The target is a ferric siderophore reductase C-terminal domain-containing protein from Propionibacteriales: MTDGPTTGRFGPFFALEVVPATVDLSTAGWLPVTDLVTDPDRLTGRTRATQVALRKYQTAALEGDAAWRVAASVTQLGVGARLIAVALALTVDGADLPPLERLVFQDRLGGPYPLAVTAAHEPPAARAAAGAWPRVVLEWAGPVTRASIDRHGLSPRVAWGNVASAVAGAAKMIAAADRAAGERARMLAAQALGLHELDGTGSSEADGAYRRRSCCLIYRLYDDPMFCVDCVLATRATT

The starting design is a 74-residue helical minibinder: MKLKEVLKNEELTAKELFKEIVKYAFKYGGASGLVAAQFIAALNAKDEKETKKLFKEVLKALEKIEKEEEEKKK

Predicted structure:
């Protein structure tokens, strides 16, 4: 119980803190991760802030629904990738995977948003842990992904491609930090990429590289033909 | 511009660093998702100096991935 979660040995994007039961969550600025879905304004507000921030960096004339969809993709990817990175790191380390309902975050827009698990201060719950890897990917990132599709108009192909890219990216980051852990992370990533929701999003190449079939829409920030070429490979499918 | 040269260049703006991050994230395939999420989190830093610092941290992470990928091919 007192072992705590990872301390970010793979980098700060993989860190999961523990908030003691004695801490008043709201006074300390901790919100349930589920608030991104259950609060009608939380995810939308985060997406609007992202849209504003992206305007500083775009060179393309991107407006209206197209600009919104890019911001929605970037926000869903950013929220989901942090959750997926932590789930993979905990699994690599053989640690328990808390259920989504025990995860809390601080709604900061800069840097890796703080992510923690609450200590149990309630009566013992029937849900003491999340499902095992790879199902936890869907448990933790699925709700925000579906909300992004339903509320923000993000295409399902883009949204689930973002989840798959986050899985593959987390494994590469772990491998870059720790080669032995990276070998385990690549096997676990391959398992997750086989989930029904993800197996149509891309392909694994002989060198272990994941090639995505759909674009995360970031290329639309630029007029550069180089980015357009990269996305053509992501859209090419076999018959 | 090579990733090592990007990291050494003190004159690149945050906007230029952002474009380099996007370029290298696509180059390394699956890394694009997580690395993109890391720099997106950096977008709302308080000023350009801190933004450039955070973007360079992302580029350093991409450099580590590049080195690991090269070692894997040997």
């Amino acid at each position: 119980m007192t072992d705590g979660p990872t301390t970010g040995r793979f980098g700060p994007f993989f860190a999961l803190e523990v908030v003691p039961a004695t801490v008043d969550l709201s006074t300390a600025g901790w919100l349930p991760v589920t608030d991104l879905v259950t609060d009608p304004d939380r995810l939308t507000g985060r997406t609007r802030a992202t849209q504003v921030a992206l305007r500083k960096y775009q060179t393309a004339a991107l407006e209206g629904d197209a600009a919104w969809r890019v911001a929605a993709s970037v926000t869903q990817l950013g929220v989901g990738a942090r959750l997926i990175a932590v789930a993979l790191a905990l699994t690599v380390d053989g640690a328990d995977l808390p259920p989504l309902e025990r995860l809390v975050f601080q709604d900061r827009l800069g840097g890796p948003y703080p992510l923690a698990v609450t200590a149990a201060h309630e009566p013992p719950a029937a849900r003491a842990a999340a499902g095992a890897w790879p199902r936890v990917v869907l448990e933790w990132a699925g709700p925000v992904t579906r909300a992004s599709i339903d509320r923000h108009g993000l295409s399902p192909r883009v949204a689930w491609g973002n989840v798959a890219s986050a899985v593959a990216g987390a494994a590469k980051m772990i491998a870059a930090a720790d080669r032995a852990a990276g070998e385990r992370a690549r096997m676990l990533a391959a398992q997750a990429l086989g989930l029904h929701e993800l197996d149509g999003t891309g392909s694994s190449e002989a060198d272990g590289a994941y090639r995505r079939r759909s674009c995360c829409l970031i290329y639309r920030l630029y007029d550069d033909p180089m980015f357009c070429v990269d996305c053509v490979l992501a859209t090419r499918a076999t018959t | 511009m090579k990733l090592k040269e990007v990291l050494k260049n003190e004159e690149l703006t945050a906007k230029e660093l952002f474009k380099e991050i996007v370029k290298y994230a696509f180059k390394y395939g699956g890394a694009s998702g997580l690395v993109a999420a890391q720099f997106i989190a950096a977008l709302n830093a308080k000023d350009e100096k801190e933004t450039k610092k955070l973007f360079k941290e992302v580029l350093k992470a991409l450099e580590k991935i590049e080195k690991e990928e090269e070692e894997k091919k040997k």

The site is largely hydrophobic. Binder helix 2 meets target Tyr57, Tyr222 and Phe227, while helix 3 lies against target Phe13, Ala53 and Val74. Helix 4 runs past target Met173 to a basic edge formed by Lys172, Arg179 and Arg186. All structures and outcomes here are predictions, with no measured affinities behind them.

## Mutant 1

What does p.Lys15Phe + p.Lys19Arg + p.Tyr28Arg do to the binder? The lysines touch target Tyr57 and Tyr222 respectively, and Tyr28 grazes target Lys172.

Result: Computed binding goes down, so the start remains the incumbent, the best design so far. Phe15 meets target Tyr57 and Thr59, but the binder shifts and neither arginine finds a lasting partner.

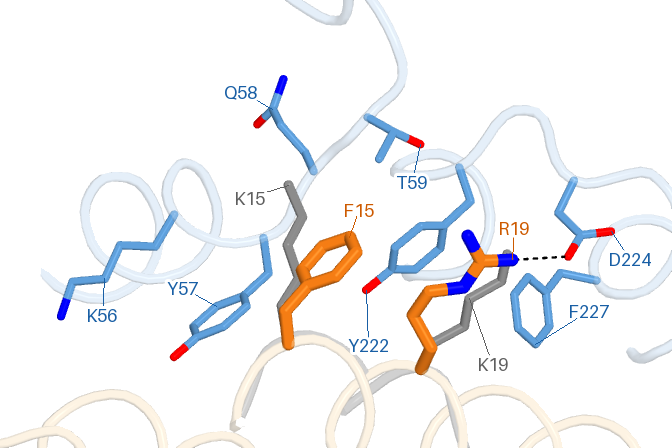
Changes p.Lys15Phe + p.Lys19Arg, old side chains gray and new orange, with target Tyr57, Thr59 and Tyr222 in blue. Dashes in these pictures mark polar contacts in a single prediction; the text follows the consensus of the predictions, so the two can differ.

## Mutant 2

Binder Lys72 brushes target Asp207. How does p.Lys72Arg fare?

Result: Computed binding goes up, making this the incumbent. Arg72 hydrogen-bonds to the backbone of target Asp207 and rests against target Arg186, apparently outweighing the repulsion of like charges.

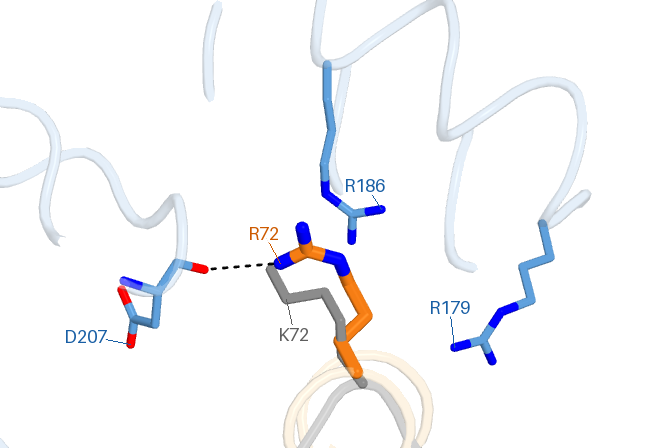
Change p.Lys72Arg with target Arg186 and Asp207.

## Mutant 3

Binder Lys19 contacts target Tyr222 and Phe227 and salt-bridges Asp224. What follows from p.Lys19Tyr?

Result: Predicted binding holds level, and the incumbent stays. Tyrosine keeps both aromatic neighbors and hydrogen-bonds to target Asp224, probably an even trade for the salt bridge.

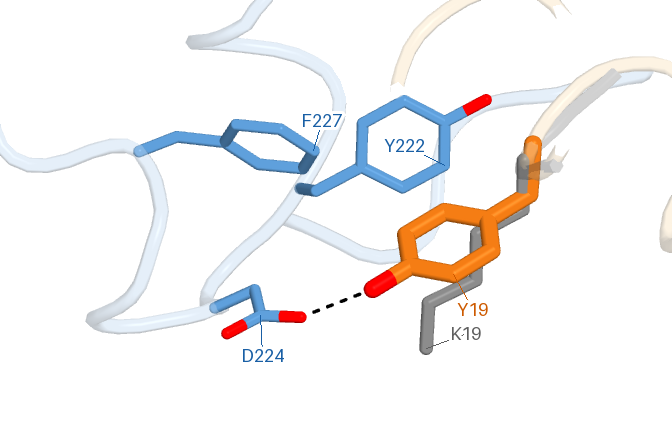
Change p.Lys19Tyr with target Tyr222, Asp224 and Phe227.

## Mutant 4

What about p.Phe18Asp + p.Lys27Glu + p.Gln38Ala + p.Arg72Glu? Phe18 sits among target Leu54, Tyr57, Leu221 and Tyr222. Gln38 touches target Phe13, Arg72 meets target Arg186 and Asp207, and Lys27 lacks a steady partner.

Result: The mutant is far inferior by the score and cannot be placed reliably. Putting a charge in Phe18's hydrophobic surroundings is one plausible cause.

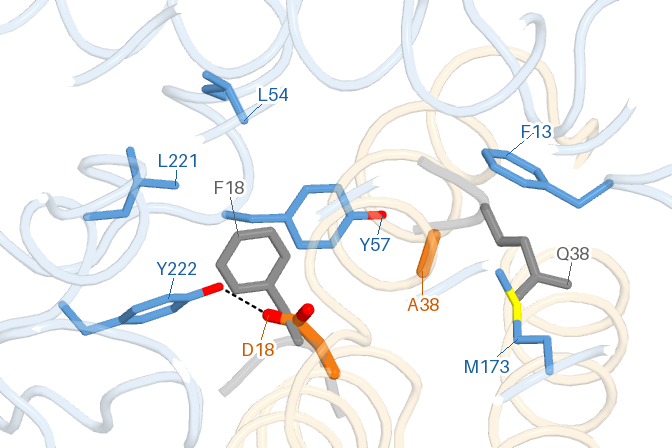
Changes p.Phe18Asp + p.Gln38Ala with target Phe13, Tyr57 and Leu221.

## Mutant 5

Binder Lys64 skims target Ala176, Glu69 touches target Lys172, and Arg72 meets target Arg186 and Asp207. How does p.Lys64Phe + p.Glu69Leu + p.Arg72Lys compare?

Result: It is predicted to impair binding. Phe64 settles on target Ala175 and Ala176, perhaps too little to offset Leu69 leaving target Lys172 and the reversal of the favorable Arg72 change.

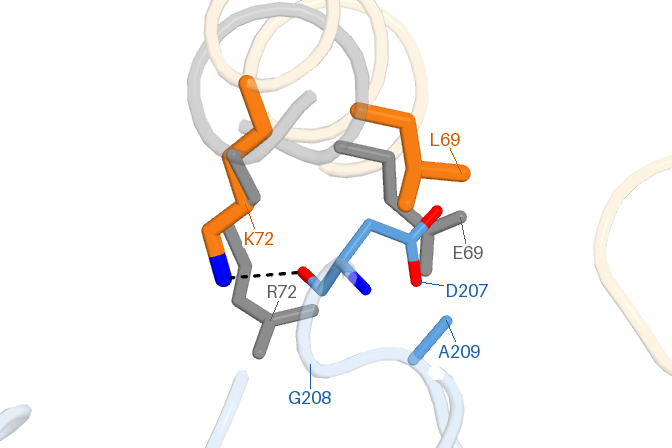
Changes p.Glu69Leu + p.Arg72Lys near target Asp207, with the old binder superimposed on the new pose.

## Mutant 6

What comes of p.Lys19Tyr + p.Ala37Leu + p.Thr51Leu? Lys19 pairs with target Asp224, Ala37 lies against target Phe13 and Gly78, and Thr51 grazes target Tyr57.

Result: Computed binding goes down. Leu37 contacts target Ile218 instead, Tyr19 makes no bond to target Asp224, and Leu51 adds no contact. No single change can be blamed.

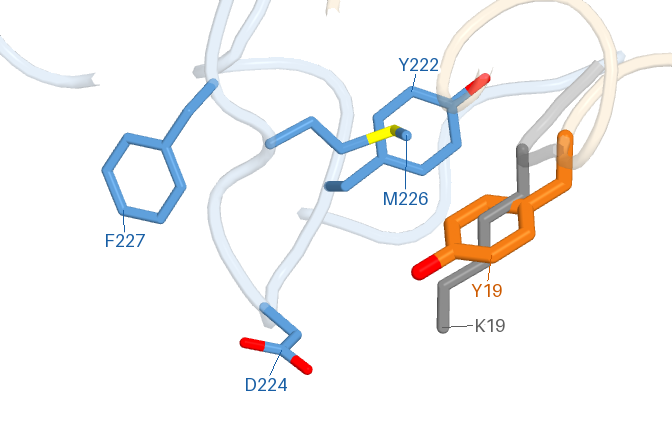
Change p.Lys19Tyr with target Tyr222, Asp224 and Met226.

## Mutant 7

Binder Leu43 touches target Ala53 and Tyr57, Glu68 salt-bridges target Arg179 and Arg186, and Lys27 is unengaged. What does p.Lys27Leu + p.Leu43Met + p.Glu68Lys do?

Result: This mutant is inferior by the score. Lys68 loses both salt bridges and brings positive charge to a basic patch, the likeliest cost.

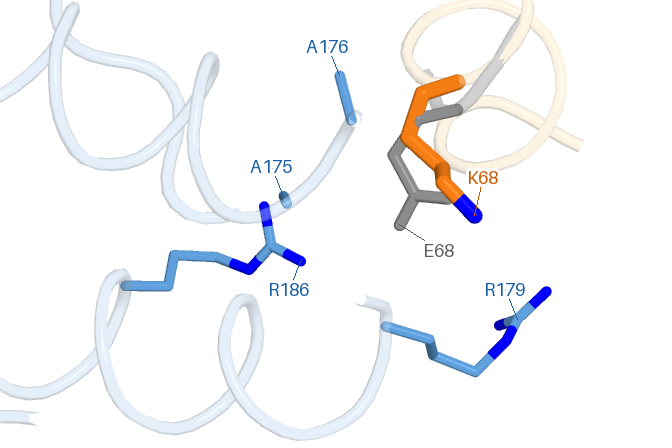
Change p.Glu68Lys with target Arg179 and Arg186.

## Mutant 8

What happens with p.Leu43Met alone, replacing the leucine beside target Ala53 and Tyr57?

Result: Computed binding is about unchanged, and the incumbent stays. Met43 only skims those residues, suggesting that this packing is dispensable and that mutant 7 suffers from its other changes.

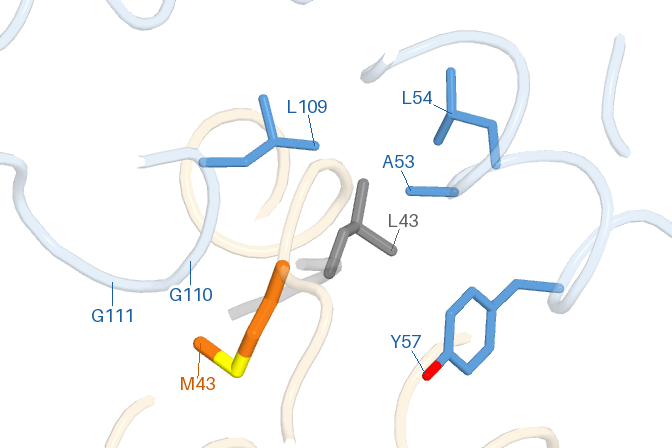
Change p.Leu43Met with target Ala53 and Tyr57.

## Mutant 9

How does p.Ile40Gln + p.Leu43Val + p.Val58Ala fare? Ile40 touches target Val74, Leu43 meets target Ala53 and Tyr57, and Val58 has no lasting target contact.

Result: Superior by the score, it becomes the incumbent. Gln40 meets target Thr75, Val43 meets target Ala49, and Ala58 stays unengaged. Helix 3 may settle differently, since binder Phe39 gains target Thr50 and Ala53, and binder Ala36 gains target Val74.

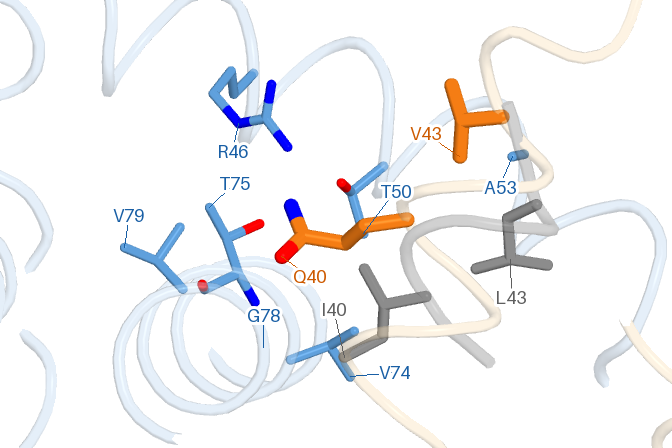
Changes p.Ile40Gln + p.Leu43Val near target Ala53, Val74 and Thr75, with the old binder superimposed on the new pose.

## Mutant 10

Binder Lys23 touches target Met226 and Phe227, and Ile65 touches target Met173. Ala25 brushes target Tyr219, as Ser32 does target Cys216 and Ile218. What about p.Lys23Met + p.Ala25Phe + p.Ser32Tyr + p.Ile65Trp?

Result: Computed binding goes down sharply. Tyr32 rests on target Leu77 and Cys216, and Trp65 adds target Lys172 and Ala176. Yet binder Val22, Ala36 and Phe39 lose existing contacts, so the added rings may unseat them.

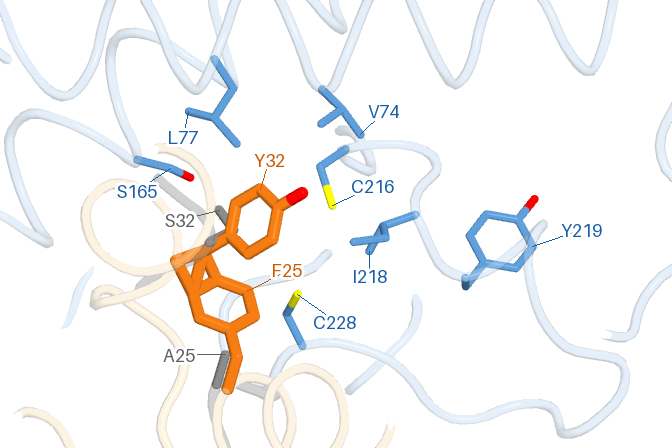
Changes p.Ala25Phe + p.Ser32Tyr with target Leu77, Cys216 and Tyr219.

## Mutant 11

What follows from p.Lys19Tyr + p.Phe26Ser + p.Ser32Met + p.Gln38Tyr? Lys19 touches target Tyr222 and Phe227, Phe26 meets target Tyr219, Ser32 grazes target Cys216 and Ile218, and Gln38 now lacks a partner.

Result: The set is predicted to improve binding and is carried forward. Met32 nestles against target Cys216, Ile218 and Tyr219, and Tyr38 covers target Gly111 and Pro112. Tyr19 hydrogen-bonds to target Asp224, while Ser26 touches target Tyr219 and Phe227. Added hydrophobic packing probably helps, though the credit cannot be divided.

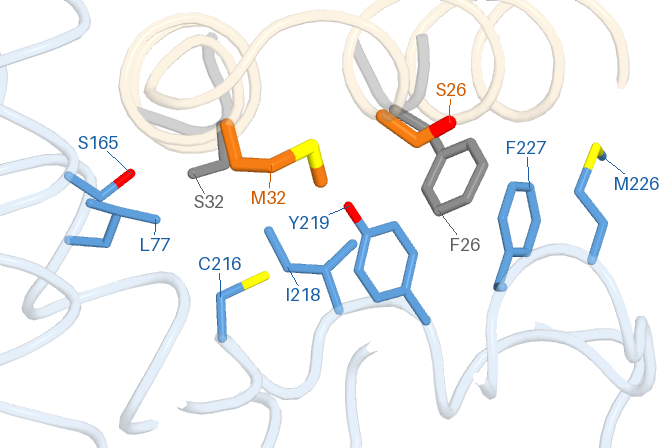
Changes p.Phe26Ser + p.Ser32Met with target Cys216, Ile218, Tyr219 and Phe227.

## Mutant 12

Binder Tyr28 skims target Lys172, Gly33 skims target Leu77, and Ala37 rests on target Phe13 and Gly78. What does p.Tyr28Leu + p.Gly33Ala + p.Ala37Leu do?

Result: Predicted binding hardly moves, so the incumbent stands. Ala33 meets target Leu77 and Ala166, and Leu37 reaches target Ala81 and Arg82. Contacts lost by binder Leu34, Ala36 and Tyr38 may cancel these gains.

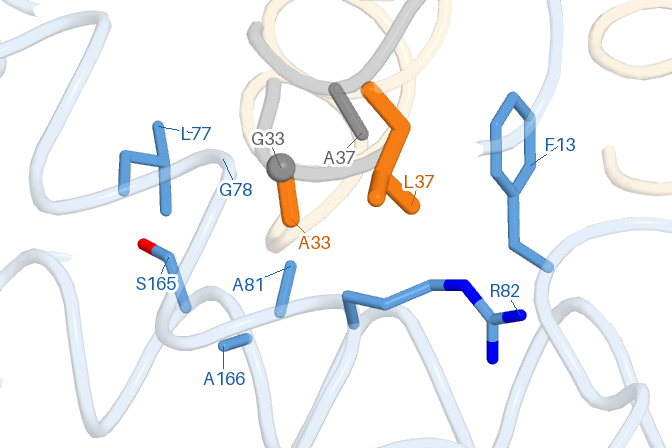
Changes p.Gly33Ala + p.Ala37Leu with target Phe13, Leu77 and Ala81.

## Mutant 13

How does p.Gly29Glu + p.Ala37Leu + p.Asn44Gly compare? Gly29 brushes target Lys172 and Tyr210, Ala37 touches target Phe13 and Gly78, and Asn44 touches target Leu109.

Result: It is roughly level by the score and is not kept. Glu29 hydrogen-bonds to the backbone of target Arg212, and Leu37 again reaches target Ala81. Binder Gln40 loses a hydrogen bond to target Arg46, suggesting another trade.

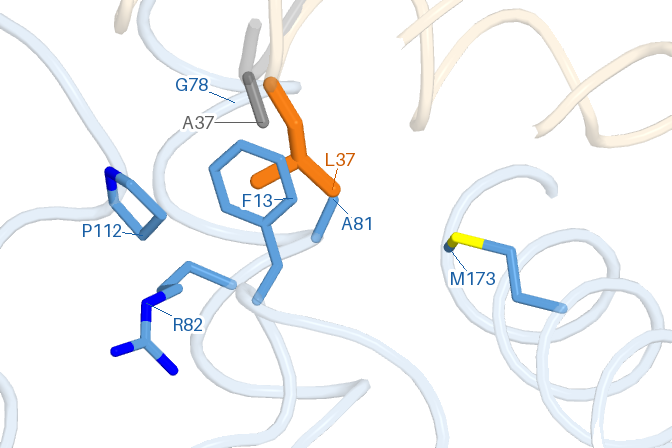
Change p.Ala37Leu with target Phe13, Ala81 and Arg82.

## Mutant 14

Binder Lys15 and Phe55 touch target Tyr57, Met32 spans target Cys216, Ile218 and Tyr219, and Ala37 meets target Phe13 and Gly78. What comes of p.Lys15Ile + p.Met32Ile + p.Ala37Met + p.Phe55Ala?

Result: Computed binding goes down steeply. Although Met37 reaches target Ala81, Ile32 keeps only target Cys216 and Ala55 loses target Tyr57. Thinner hydrophobic packing is a likely reason.

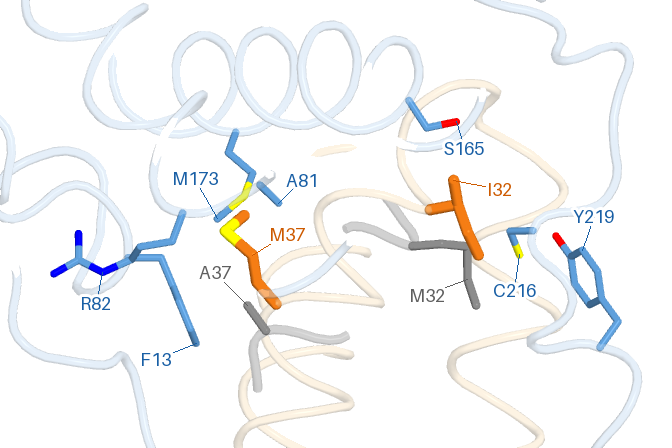
Changes p.Met32Ile + p.Ala37Met with target Phe13, Cys216 and Tyr219.

## Mutant 15

What about p.Phe18Trp + p.Gly30Asn + p.Ala36Trp + p.Ile65Lys? Phe18 touches target Tyr57, Gly30 grazes target Gly169, Ala36 meets target Val74 and Leu77, and Ile65 meets target Lys172 and Met173.

Result: The set is predicted to impair binding severely, and no dependable pose emerges. Crowding by Trp36, or repulsion between Lys65 and target Lys172, could contribute.

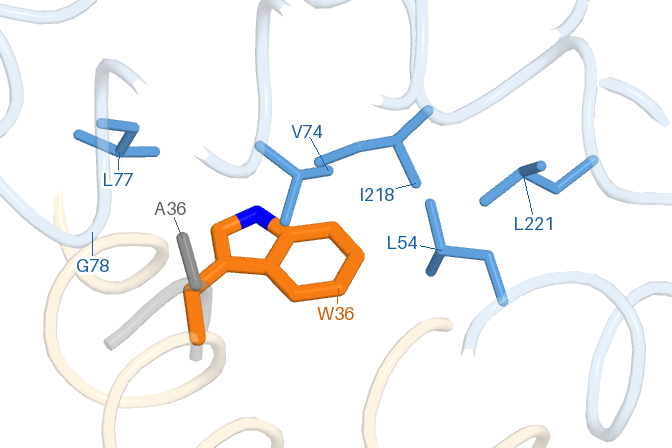
Change p.Ala36Trp with target Val74 and Leu77.

## Mutant 16

Binder Leu3 has no regular target partner, while Tyr28 and Gly29 brush target Lys172. How does p.Leu3Ile + p.Tyr28Leu + p.Gly29Glu fare?

Result: Computed binding stays about the same, and the changes are not kept. Glu29 gains a backbone hydrogen bond to target Lys172, but these positions seem peripheral.

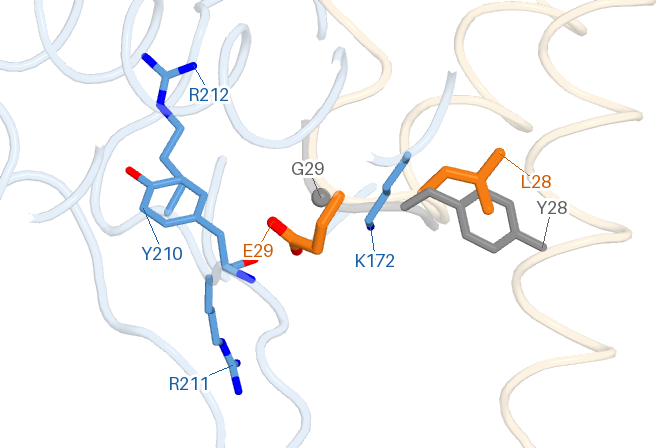
Changes p.Tyr28Leu + p.Gly29Glu with target Lys172 and Tyr210.

## What the target wants

The overall best is mutant 11, which inherits the changes of mutants 2 and 9 and is far superior to the start by the score: MKLKEVLKNEELTAKELFYEIVKYASKYGGAMGLVAAYFQAAVNAKDEKETKKLFKEALKALEKIEKEEEERKK

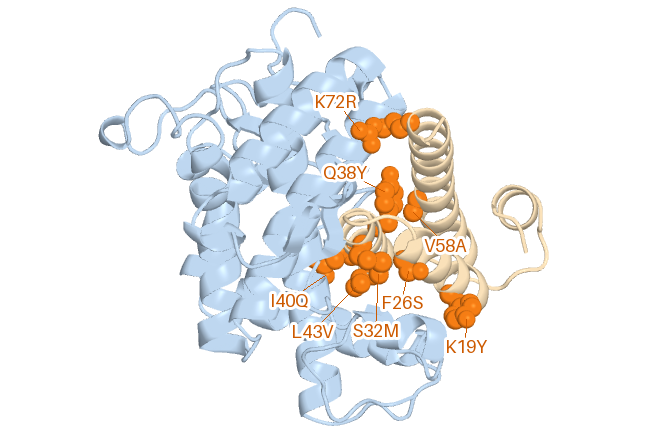
The final complex, target pale blue and binder pale orange, with side chains that differ from the start as orange spheres.

The predictions favor a hydrophobic center. Binder Phe18, Phe39 and Phe55 gather around target Tyr57, binder Tyr19 and Val22 cover target Tyr222 and Phe227, and the binder's flexible Met32 reaches target Ile218 and Tyr219. Alanine suits binder positions 36 and 37, although leucine is sometimes tolerated at 37.

Around that center, they favor matched polar groups: binder Gln40 hydrogen-bonding to target Arg46, Thr50 and Thr75, and binder Glu68 and Glu69 pairing with target Arg186 and Lys172 respectively. Arginine at binder position 72 is the only gain traced to a single change.

They disfavor charge at binder position 18, lysine at 65 or 68, large rings at 25, 32 or 36, and trimming Phe55. Each of these warnings is inferred from mutants carrying several changes.